The binder covers a largely acidic surface on its target, an ACT domain-containing protein from Oscillospiraceae. Part of that surface is a helical face, and part is a long C-terminal loop that ends in hydrophobic residues. The binder is an antibody Fv with a heavy and a light chain.

Target sequence: MKFRLTIDIDELNYAQAIRAILPFVKKEDIPLPEMVLSAAESPGVLENFLKFIPREKQDELILKTFDKNKVRIIAKAHRTAAKYGVDMKISDVSLEERTDDVIVY

Starting design: VH: EVKLVESGGGLVQPGGSLTLSCATSGFSVKKRNLYWVRQTPEKRLEWVAYIRHGKGDKYYSDAVKGRFTISRDNAKNTLFLQMSRLKSEDTAVYYCARTRDSPIQYWGQGTSVTVSS VL: DVVMTQTPLSLPVSLGDQASISCRSSQSLLNSRGNNLLHWYLQKPGQSPKLLIYKASNRASGVPDRFSGSGSGTDFTLKISRVEAEDLGVYFCSQSIQTPRVTFGGGTKLEIK

Folding the sequences together gives this model.
């Protein structure tokens, strides 16, 4: 049997998310200035830079960063599952806007 | 800045065909849910077609099902509405629109379609 | 489909007056997350609709605080506390509880006496 896991995220701190993936991705795959990424471990650097960007652009940045790094995200998920003794083959992951509506046929 | 610009409207005889285009910027059409919505000469707003993010599941109002096709070109960041077997009831201003969360938040300027003998 | 009924169809006011527009739905717009999926739009002459209020009571970005939305379930109200000339146009309510089958009210034309 093939499975699909859906995870609903109600709040995502964008600066924390970028900071968490930096050790595992290429800086070229994050659409932010290299100087900002190089200083990202300092508290407030990412947060302050992102606040100067309109929220719509921040949303697009997160979606684009996720897409560019899907292969590395899958690899991390496989390593994490292996730590708990689970062997799995993940074919895809996606980050998508969740809406409050219901799809009606 | 989010921007949607419709084009391709015009005067068409009943039974004719027309393809509308919506050039977008400020977001990826693959990542967002998009509508075609029309405004009749009586000023009523009606949904026409809808395409989901990702795999691009497509939905049509009963008035246009089987006659209209929504599609997108992800590389060109463009949404399309192919209209066929046009009727006088299809006369309207057609808007390309994008949701944010649940409501339609962003609307293009509209393109006018007139179906008349 | 969900039927949206707006009243009045036309609302003449003087500048500075309060205006109130009613929207009723044929079924509840309250979703399982506790949100009323009812939205208000303003269409100024010669323009496309613009979002004013989403999820019954939340102002869209850049919308003045003289606009307020209220209601729950099937009965909703848009209020303008002090009408300005820039507020003229047609107001639409809309539901999104049954995506993609969004439906709109018939519109309320706000006009200055």
């Amino acid at each position: 049997m093939k499975f699909r896991l859906t995870i609903d995220i109600d709040e995502l701190n964008y600066a924390q998310a970028i900071r968490a993936i930096l050790p595992f991705v290429k800086k070229e795959d994050i659409p932010l200035p290299e100087m900002v990424l190089s200083a990202a471990e300092s508290p407030g650097v990412l947060e302050n830079f992102l606040k100067f960007i309109p929220r719509e652009k921040q949303d697009e940045l997160i979606l684009k960063t996720f897409d560019k790094n899907k292969v590395r995200i899958i690899a991390k998920a496989h390593r994490t599952a292996a730590k708990y003794g689970v062997d799995m083959k993940i074919s895809d992951v996606s980050l998508e806007e969740r809406t409050d509506d219901v799809i009606v046929y | 800045e989010v921007k949607l610009v419709e084009s391709g409207g015009g005067l068409v005889q009943p039974g004719g065909s027309l393809t509308l285009s919506c050039a977008t910027s400020g977001f990826s059409v693959k990542k967002r849910n998009l509508y075609w919505v029309r405004q009749t000469p009586e000023k009523r707003l009606e949904w026409v077609a809808y395409i989901r993010h990702g795999k691009g599941d497509k939905y049509y109002s009963d008035a246009v099902k089987g006659r209209f096709t929504i599609s997108r070109d992800n590389a060109k960041n463009t949404l399309f509405l192919q209209m066929s077997r046009l009727k006088s009831e299809d006369t309207a201003v057609y808007y390309c629109a994008r949701t944010r969360d649940s409501p339609i938040q962003y609307w293009g300027q509209g393109t006018s379609v007139t179906v008349s003998s | 489909d969900v039927v949206m009924t707006q009243t009045p169809l036309s609302l003449p006011v003087s500048l500075g007056d309060q205006a109130s527009i009613s929207c009723r739905s044929s079924q509840s717009l309250l979703n399982s997350r506790g949100n009323n999926l009812l939205h208000w739009y303003l269409q100024k002459p010669g323009q496309s609709p613009k979002l004013l209020i989403y999820k019954a009571s939340n102002r869209a970005s850049g919308v003045p605080d003289r606009f307020s939305g209220s209601g729950s379930g099937t009965d909703f109200t848009l209020k303008i506390s002090r009408v300005e000339a820039e507020d003229l146009g047609v107001y639409f309510c809309s539901q999104s509880i049954q995506t993609p089958r969004v439906t709109f009210g018939g519109g309320t034309k706000l006009e200055i006496k």

Numbering runs sequentially along each chain and follows no antibody scheme. Structures and outcomes alike come from computational prediction, and none is measured. Each variant is built on and compared with the running best, initially the starting design.

## Variant 1

Is light L37R/I97V positive, negative or neutral for predicted affinity?

Result: Negative, most likely. Light L37 rests against target D100 and D101. Arginine trades that packing for a salt bridge to D100, while three other binder residues lose their hydrogen bonds to the same aspartate. Light I97V gives up only a faint contact with target V102. The new charge pair may not repay the disturbance around it.

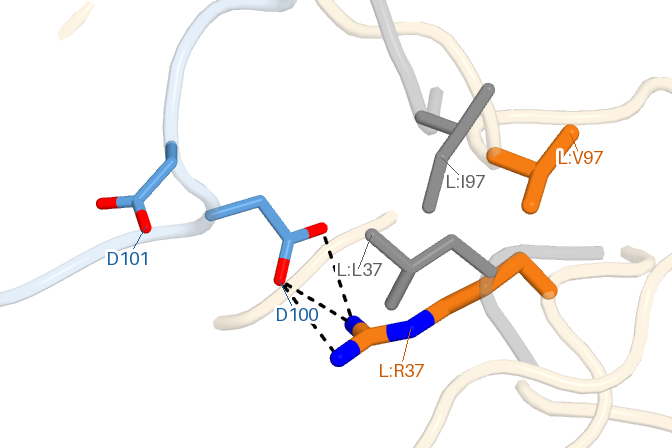
Light L37R/I97V near target D100 and D101, with old side chains gray, new ones orange and target residues blue. Each close-up shows one of several predicted models, with close polar atoms joined by dashes; the text follows the consensus of the predictions, so the two can differ.

## Variant 2

Does heavy G54N with light N35Y/T99I give the target a stronger partner than the running best?

Result: No, a weaker one is predicted. Beforehand, light N35 and T99 hydrogen-bond to target D100 and D101 respectively, and heavy G54 grazes target E96. The variant cannot be placed reliably, so the loss of those bonds is only a possible cause.

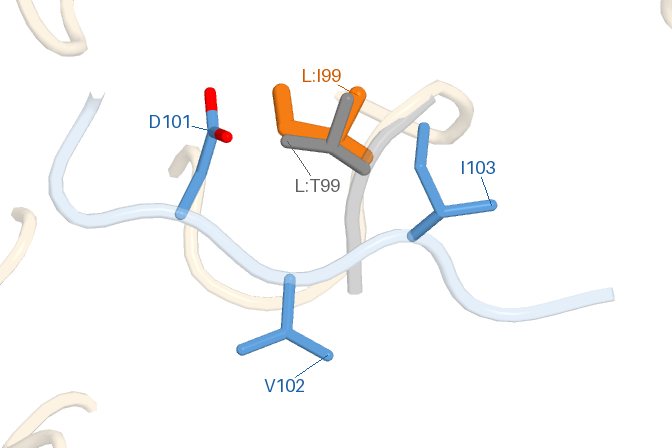
Light T99I with target D101, V102 and I103.

## Variant 3

Claim: heavy S28M/S102G binds better than the running best. Agree or disagree?

Result: Disagree; it is predicted to bind far worse. The backbone of heavy S28 hydrogen-bonds to target E60, while heavy S102 brushes the target loop. With no dependable model of the new complex, the contacts cannot explain the drop.

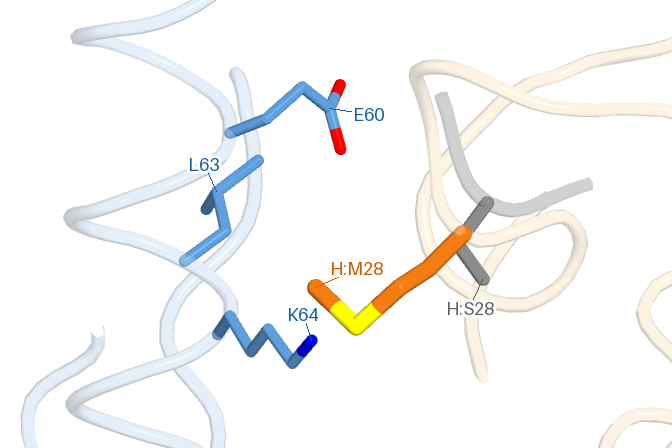
Heavy S28M with target E60, L63 and K64.

## Variant 4

How would you rate heavy S28R with light R101Q for affinity: positive, negative or neutral?

Result: Strongly negative, by prediction. Heavy S28 sits by target E60, and light R101 only skims target V104 and Y105. An arginine near a glutamate looks attractive, but the variant's placement is too uncertain to show a salt bridge or reveal which mutation hurts.

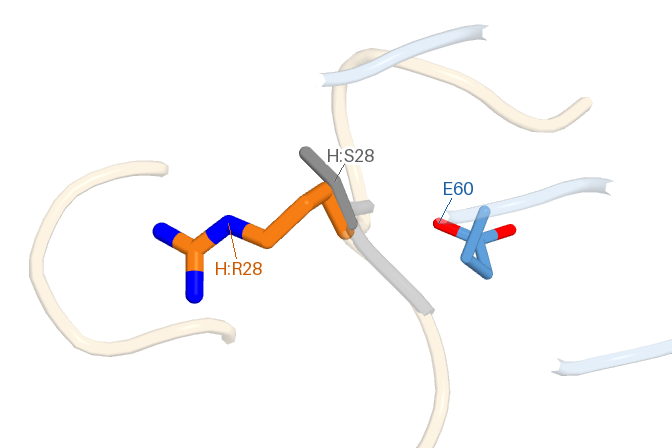
Heavy S28R near target E60, with the variant laid onto the earlier design's pose.

## Variant 5

Would heavy K31L/H53Q make a stronger partner for the target?

Result: Yes, a stronger one is predicted. In CDR-H1, heavy K31 forms a salt bridge with target D67 and a hydrogen bond to the backbone of target L95. Leucine instead lies against target L63, K64 and D67, and neighbouring heavy K30 takes over the salt bridge. Heavy S28 adds a hydrogen bond to target E60, and heavy Q53 keeps the histidine's contacts with target E96.

The likely benefit is nonpolar packing on the helix without sacrificing the charge pair, though neither mutation is tested alone. Both are carried forward.

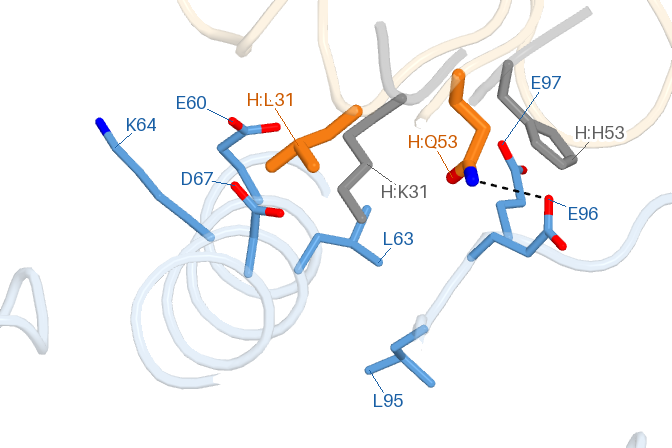
Heavy K31L/H53Q with target residues including L63, K64, D67 and E96.

## Variant 6

Claim: light N35R/S96N improves on the running best. Agree or disagree?

Result: Agree, it binds better in the model. In CDR-L1, light N35R turns a hydrogen bond with target D100 into a salt bridge. Light position 96 stays at the fringe of target D101, which gains a hydrogen bond from heavy S102. Arginine plausibly suits this acidic stretch because it arrives without displacing neighbouring bonds. Both mutations join the running best and share the credit.

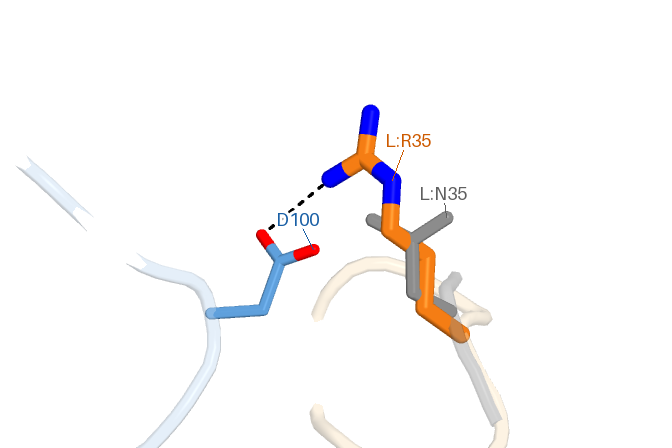
Light N35R with target D100.

## Variant 7

Is heavy R98G/Y106F with light T99I a gain, a loss or neither for affinity?

Result: A large predicted loss. Heavy R98 forms a salt bridge with target E56, heavy Y106 hydrogen-bonds to it, and light T99 hydrogen-bonds to target D101. No reliable arrangement emerges for the variant, but each mutation removes a charge or hydroxyl that serves an acidic residue, which may explain the result.

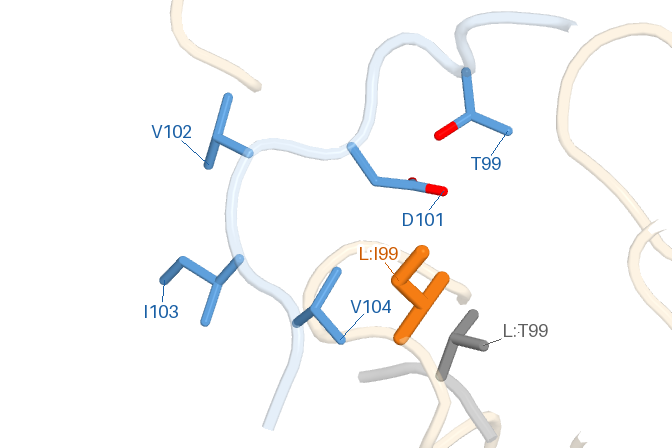
Light T99I with target T99 and D101 through V104.

## Variant 8

Does the target get a stronger partner from heavy Y106G with light N96T?

Result: No, a weaker one is expected. Glycine loses the tyrosine's hydrogen bond to target E56. Heavy V2 also leaves that residue, and heavy S28 loses its bonds to target E60, although heavy R98 gains a salt bridge there. Light position 96 remains marginal, so a looser hold on the helix seems the likelier cause.

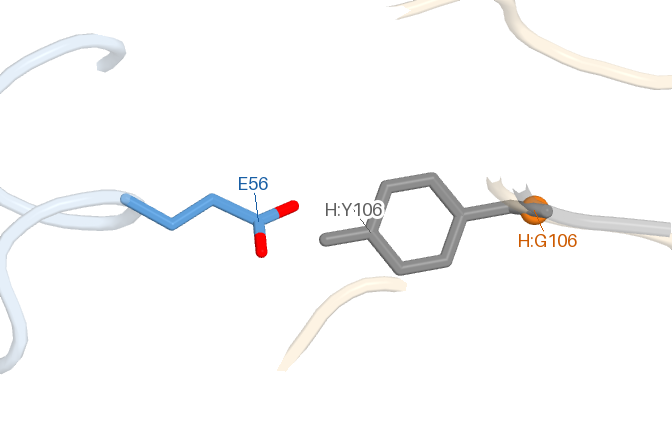
Heavy Y106G with target E56.

## Variant 9

Claim: heavy R32K with light R33S/Q98Y makes a better binder. Agree or disagree?

Result: Disagree; computed binding is far worse. Heavy R32 bridges target E56 and E60 and touches L63, whereas lysine keeps only the E60 bridge. Light R33S removes a positive charge near target R98, and light Q98Y preserves packing against target V104. Arginine's broad charged group may be needed to span two glutamates, though that mutation is not isolated.

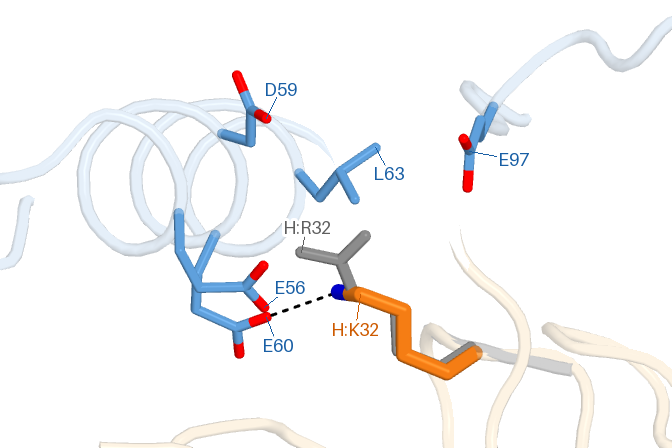
Heavy R32K with target E56, D59, E60, L63 and E97.

## Variant 10

Is heavy R98N with light T99I positive, negative or neutral for predicted affinity?

Result: Strongly negative, most likely. Heavy R98N loses the salt bridge to target E56, and heavy V2 and S28 lose their helix contacts. Light I99 retains the threonine's packing and backbone bonds but has no hydroxyl for target D101. Both halves of the interface appear to suffer.

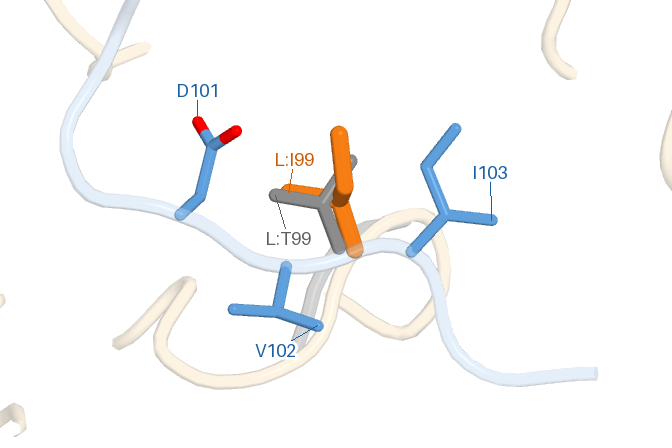
Light T99I with target D101, V102 and I103.

## Variant 11

Does heavy K30Y with light N96S give the target a stronger partner?

Result: No, the prediction is a weaker one. Tyrosine still lies against target D67, but a hydrogen bond replaces the lysine's salt bridge. Light position 96, back to serine, still only grazes target D101, which loses its bond from heavy S102. Either loss could contribute.

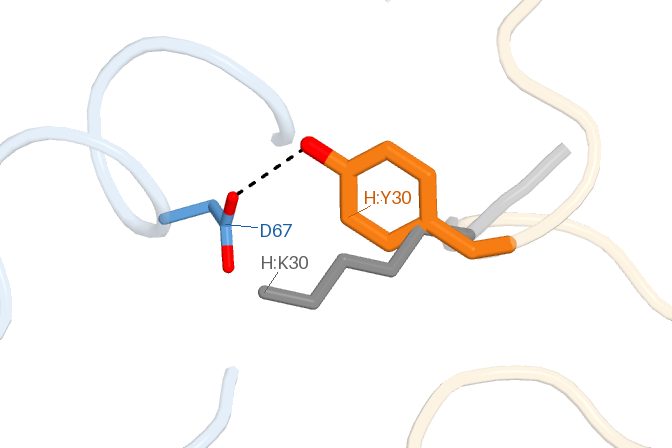
Heavy K30Y with target D67.

## Variant 12

Claim: heavy G54N/K55N/S102T binds better than the running best. Agree or disagree?

Result: Agree, better binding is predicted. In CDR-H2, heavy N54 gains packing against target S94, and heavy K55N removes a positive charge near target R4. In CDR-H3, heavy T102 exchanges the serine's hydrogen bond to target D101 for one to the backbone of target D100, while nestling against D101. Closer fit and reduced repulsion may both help. All three mutations are carried forward.

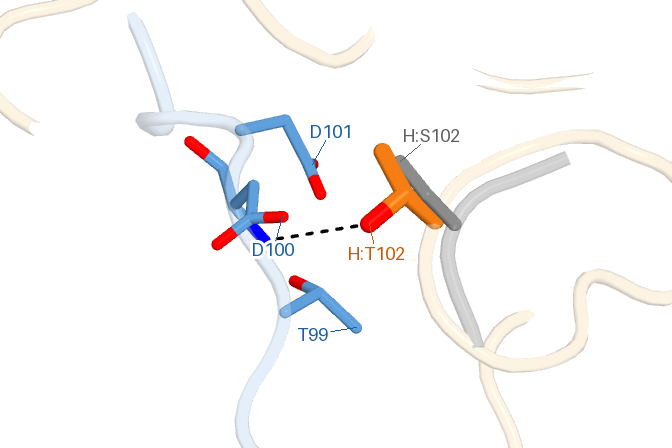
Heavy S102T with target T99, D100 and D101.

## Variant 13

How does heavy R100Y/I104L with light R35T rate for affinity: positive, negative or neutral?

Result: Negative, by prediction. Heavy R100 forms salt bridges with target E56 and D59, which tyrosine reduces to packing and a hydrogen bond. Light R35T loses the bridge to target D100, and heavy R32 loses its bridge to target E56. Heavy position 104 makes no lasting contact either way. Diminished charge pairing is the probable cost.

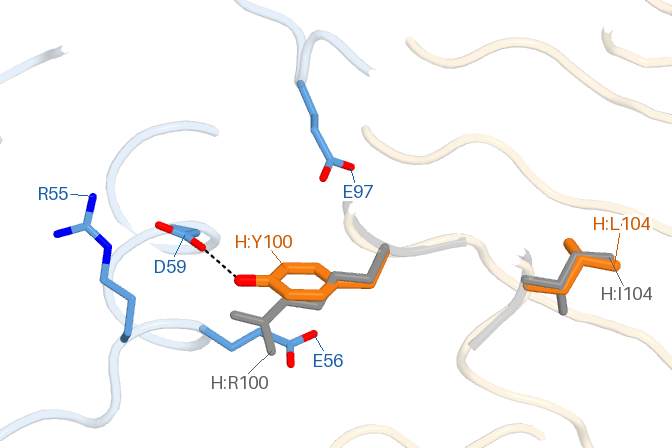
Heavy R100Y/I104L with target R55, E56, D59 and E97.

## Variant 14

Would heavy G26N with light N96F make a stronger partner than the running best?

Result: No, a roughly equivalent one is predicted, and neither mutation is kept. Before and after, heavy position 26 only skims target E56, as light position 96 does target D101. Such peripheral sites may tolerate change, even though heavy T102 loses a hydrogen bond and light T99 some packing.

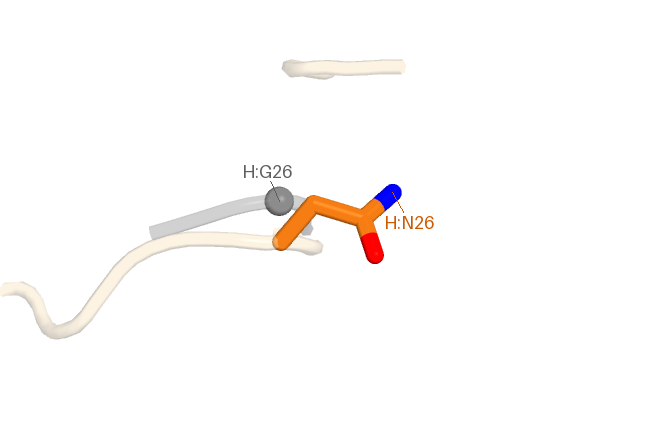
Heavy G26N, with no target residue close enough to be drawn.

## Variant 15

Claim: heavy F27N/Y59I/T102Y is an improvement. Agree or disagree?

Result: Disagree; modelled binding is worse. Heavy Y102 leans on target T99, giving up the threonine's contacts with target D100 and D101. Heavy Y59I keeps target Y105 but loses I103, and heavy position 27 remains peripheral. Heavy R32 also loses its bridge to target E97. A poorer fit along the loop seems to outweigh new contacts elsewhere.

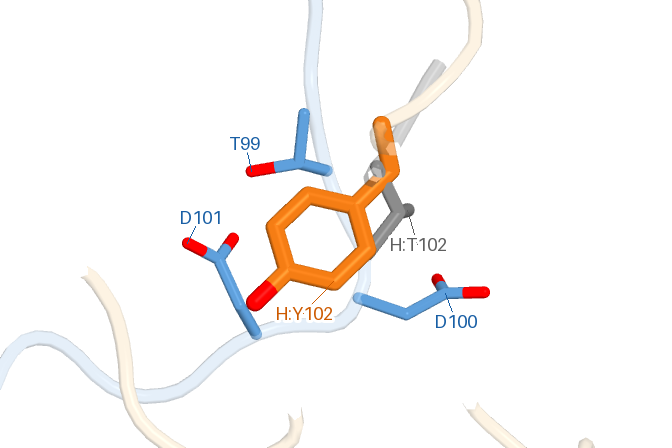
Heavy T102Y with target T99, D100 and D101.

## Variant 16

Is heavy F27K with light N31Y a gain, a loss or neither for affinity?

Result: A large loss is expected. Light N31 hydrogen-bonds to the backbone of target D100, while heavy F27 merely brushes target E56 and E60. Tyrosine may be too bulky to keep the asparagine's bond, but the new complex is too uncertain to settle this.

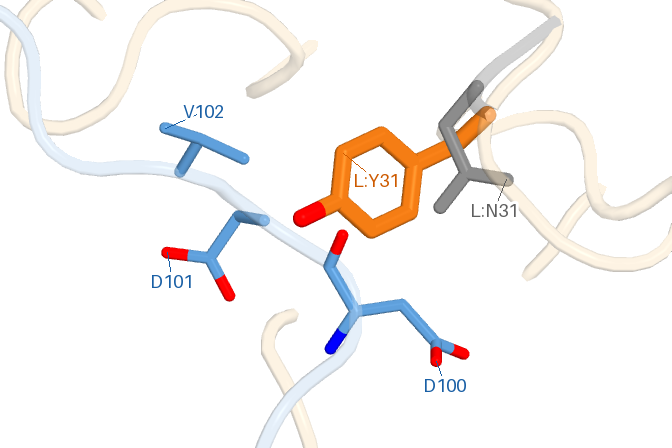
Light N31Y near target D100, D101 and V102, with the variant laid onto the earlier design's pose.

## Variant 17

Does heavy Q53Y with light T99L offer the target a stronger partner?

Result: No, a far weaker one is predicted. Light T99 hydrogen-bonds to target D101 and pairs backbone to backbone with target V102 and V104; leucine merely rests against the two valines. Heavy Q53Y spreads across target S94 to E96 but loses a bond to the E97 backbone. Heavy R52 and Y59 also release target I103. The new packing apparently cannot replace bonds that align the loop.

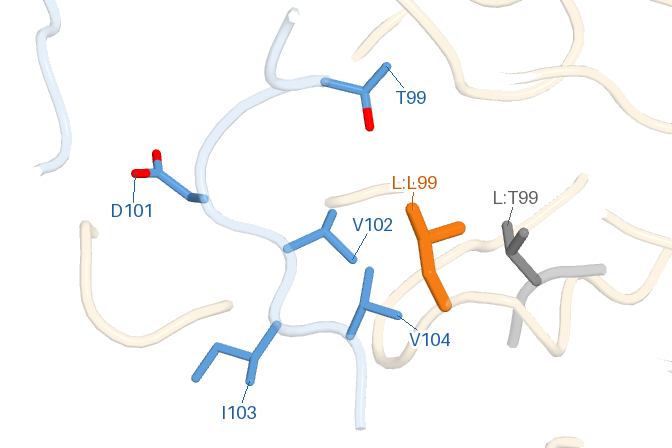
Light T99L with target T99 and D101 through V104.

## Variant 18

Claim: heavy S28H with light N96K binds better than the running best. Agree or disagree?

Result: Disagree; predicted binding is about equal, and neither mutation is kept. Histidine preserves the serine's bonds to target E60 and adds packing against target E60 and K64. Light K96 turns a faint contact with target D101 into a salt bridge. However, heavy R52 loses its bridge to target E96, and both it and heavy Y59 leave target I103, perhaps cancelling the gains.

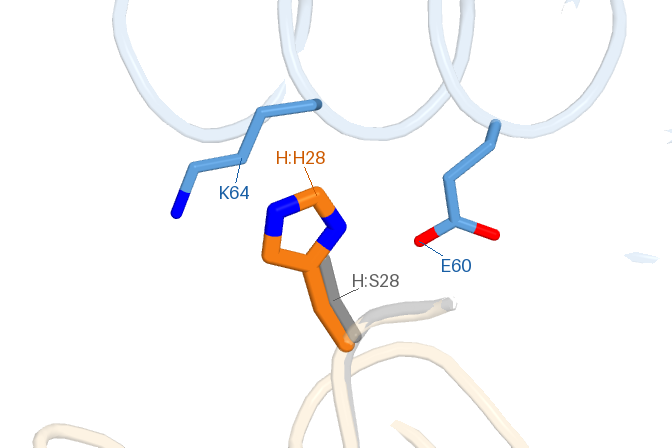
Heavy S28H with target E60 and K64.

## The overall best

Variant 12 is the overall best, carrying heavy K31L/H53Q/G54N/K55N/S102T and light N35R/S96N. It is predicted to bind far better than the starting design, and its interface is modelled with confidence.

Final design: VH: EVKLVESGGGLVQPGGSLTLSCATSGFSVKLRNLYWVRQTPEKRLEWVAYIRQNNGDKYYSDAVKGRFTISRDNAKNTLFLQMSRLKSEDTAVYYCARTRDTPIQYWGQGTSVTVSS VL: DVVMTQTPLSLPVSLGDQASISCRSSQSLLNSRGRNLLHWYLQKPGQSPKLLIYKASNRASGVPDRFSGSGSGTDFTLKISRVEAEDLGVYFCSQNIQTPRVTFGGGTKLEIK

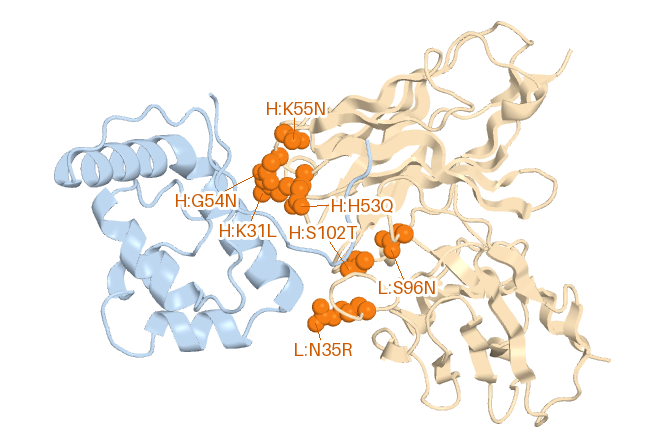
The whole final complex, with the target pale blue, the binder pale orange and side chains that differ from the start as orange spheres.

## What this target wants

On the helix, the predictions favor positive side chains facing acids: arginines at heavy 32, 98 and 100 around target E56, D59 and E60, and lysine at heavy 30 for target D67. Leucine at heavy 31 supplies nonpolar packing, and tyrosine at heavy 106 a hydrogen bond.

Along the loop, they favor light R35 and K55 beside target D100, together with compact hydrogen-bonding residues: asparagine at light 31 and threonine at light 99 and heavy 102. Neutral polar residues suit heavy 53 to 55, while heavy Y59 covers the target's hydrophobic tail.

They disfavor removing the salt bridges, crowding target D100 with arginine at light 37 or tyrosine at light 31 or heavy 102, and making light 99 purely hydrophobic. Because every variant combines mutations, each of these preferences remains an inference.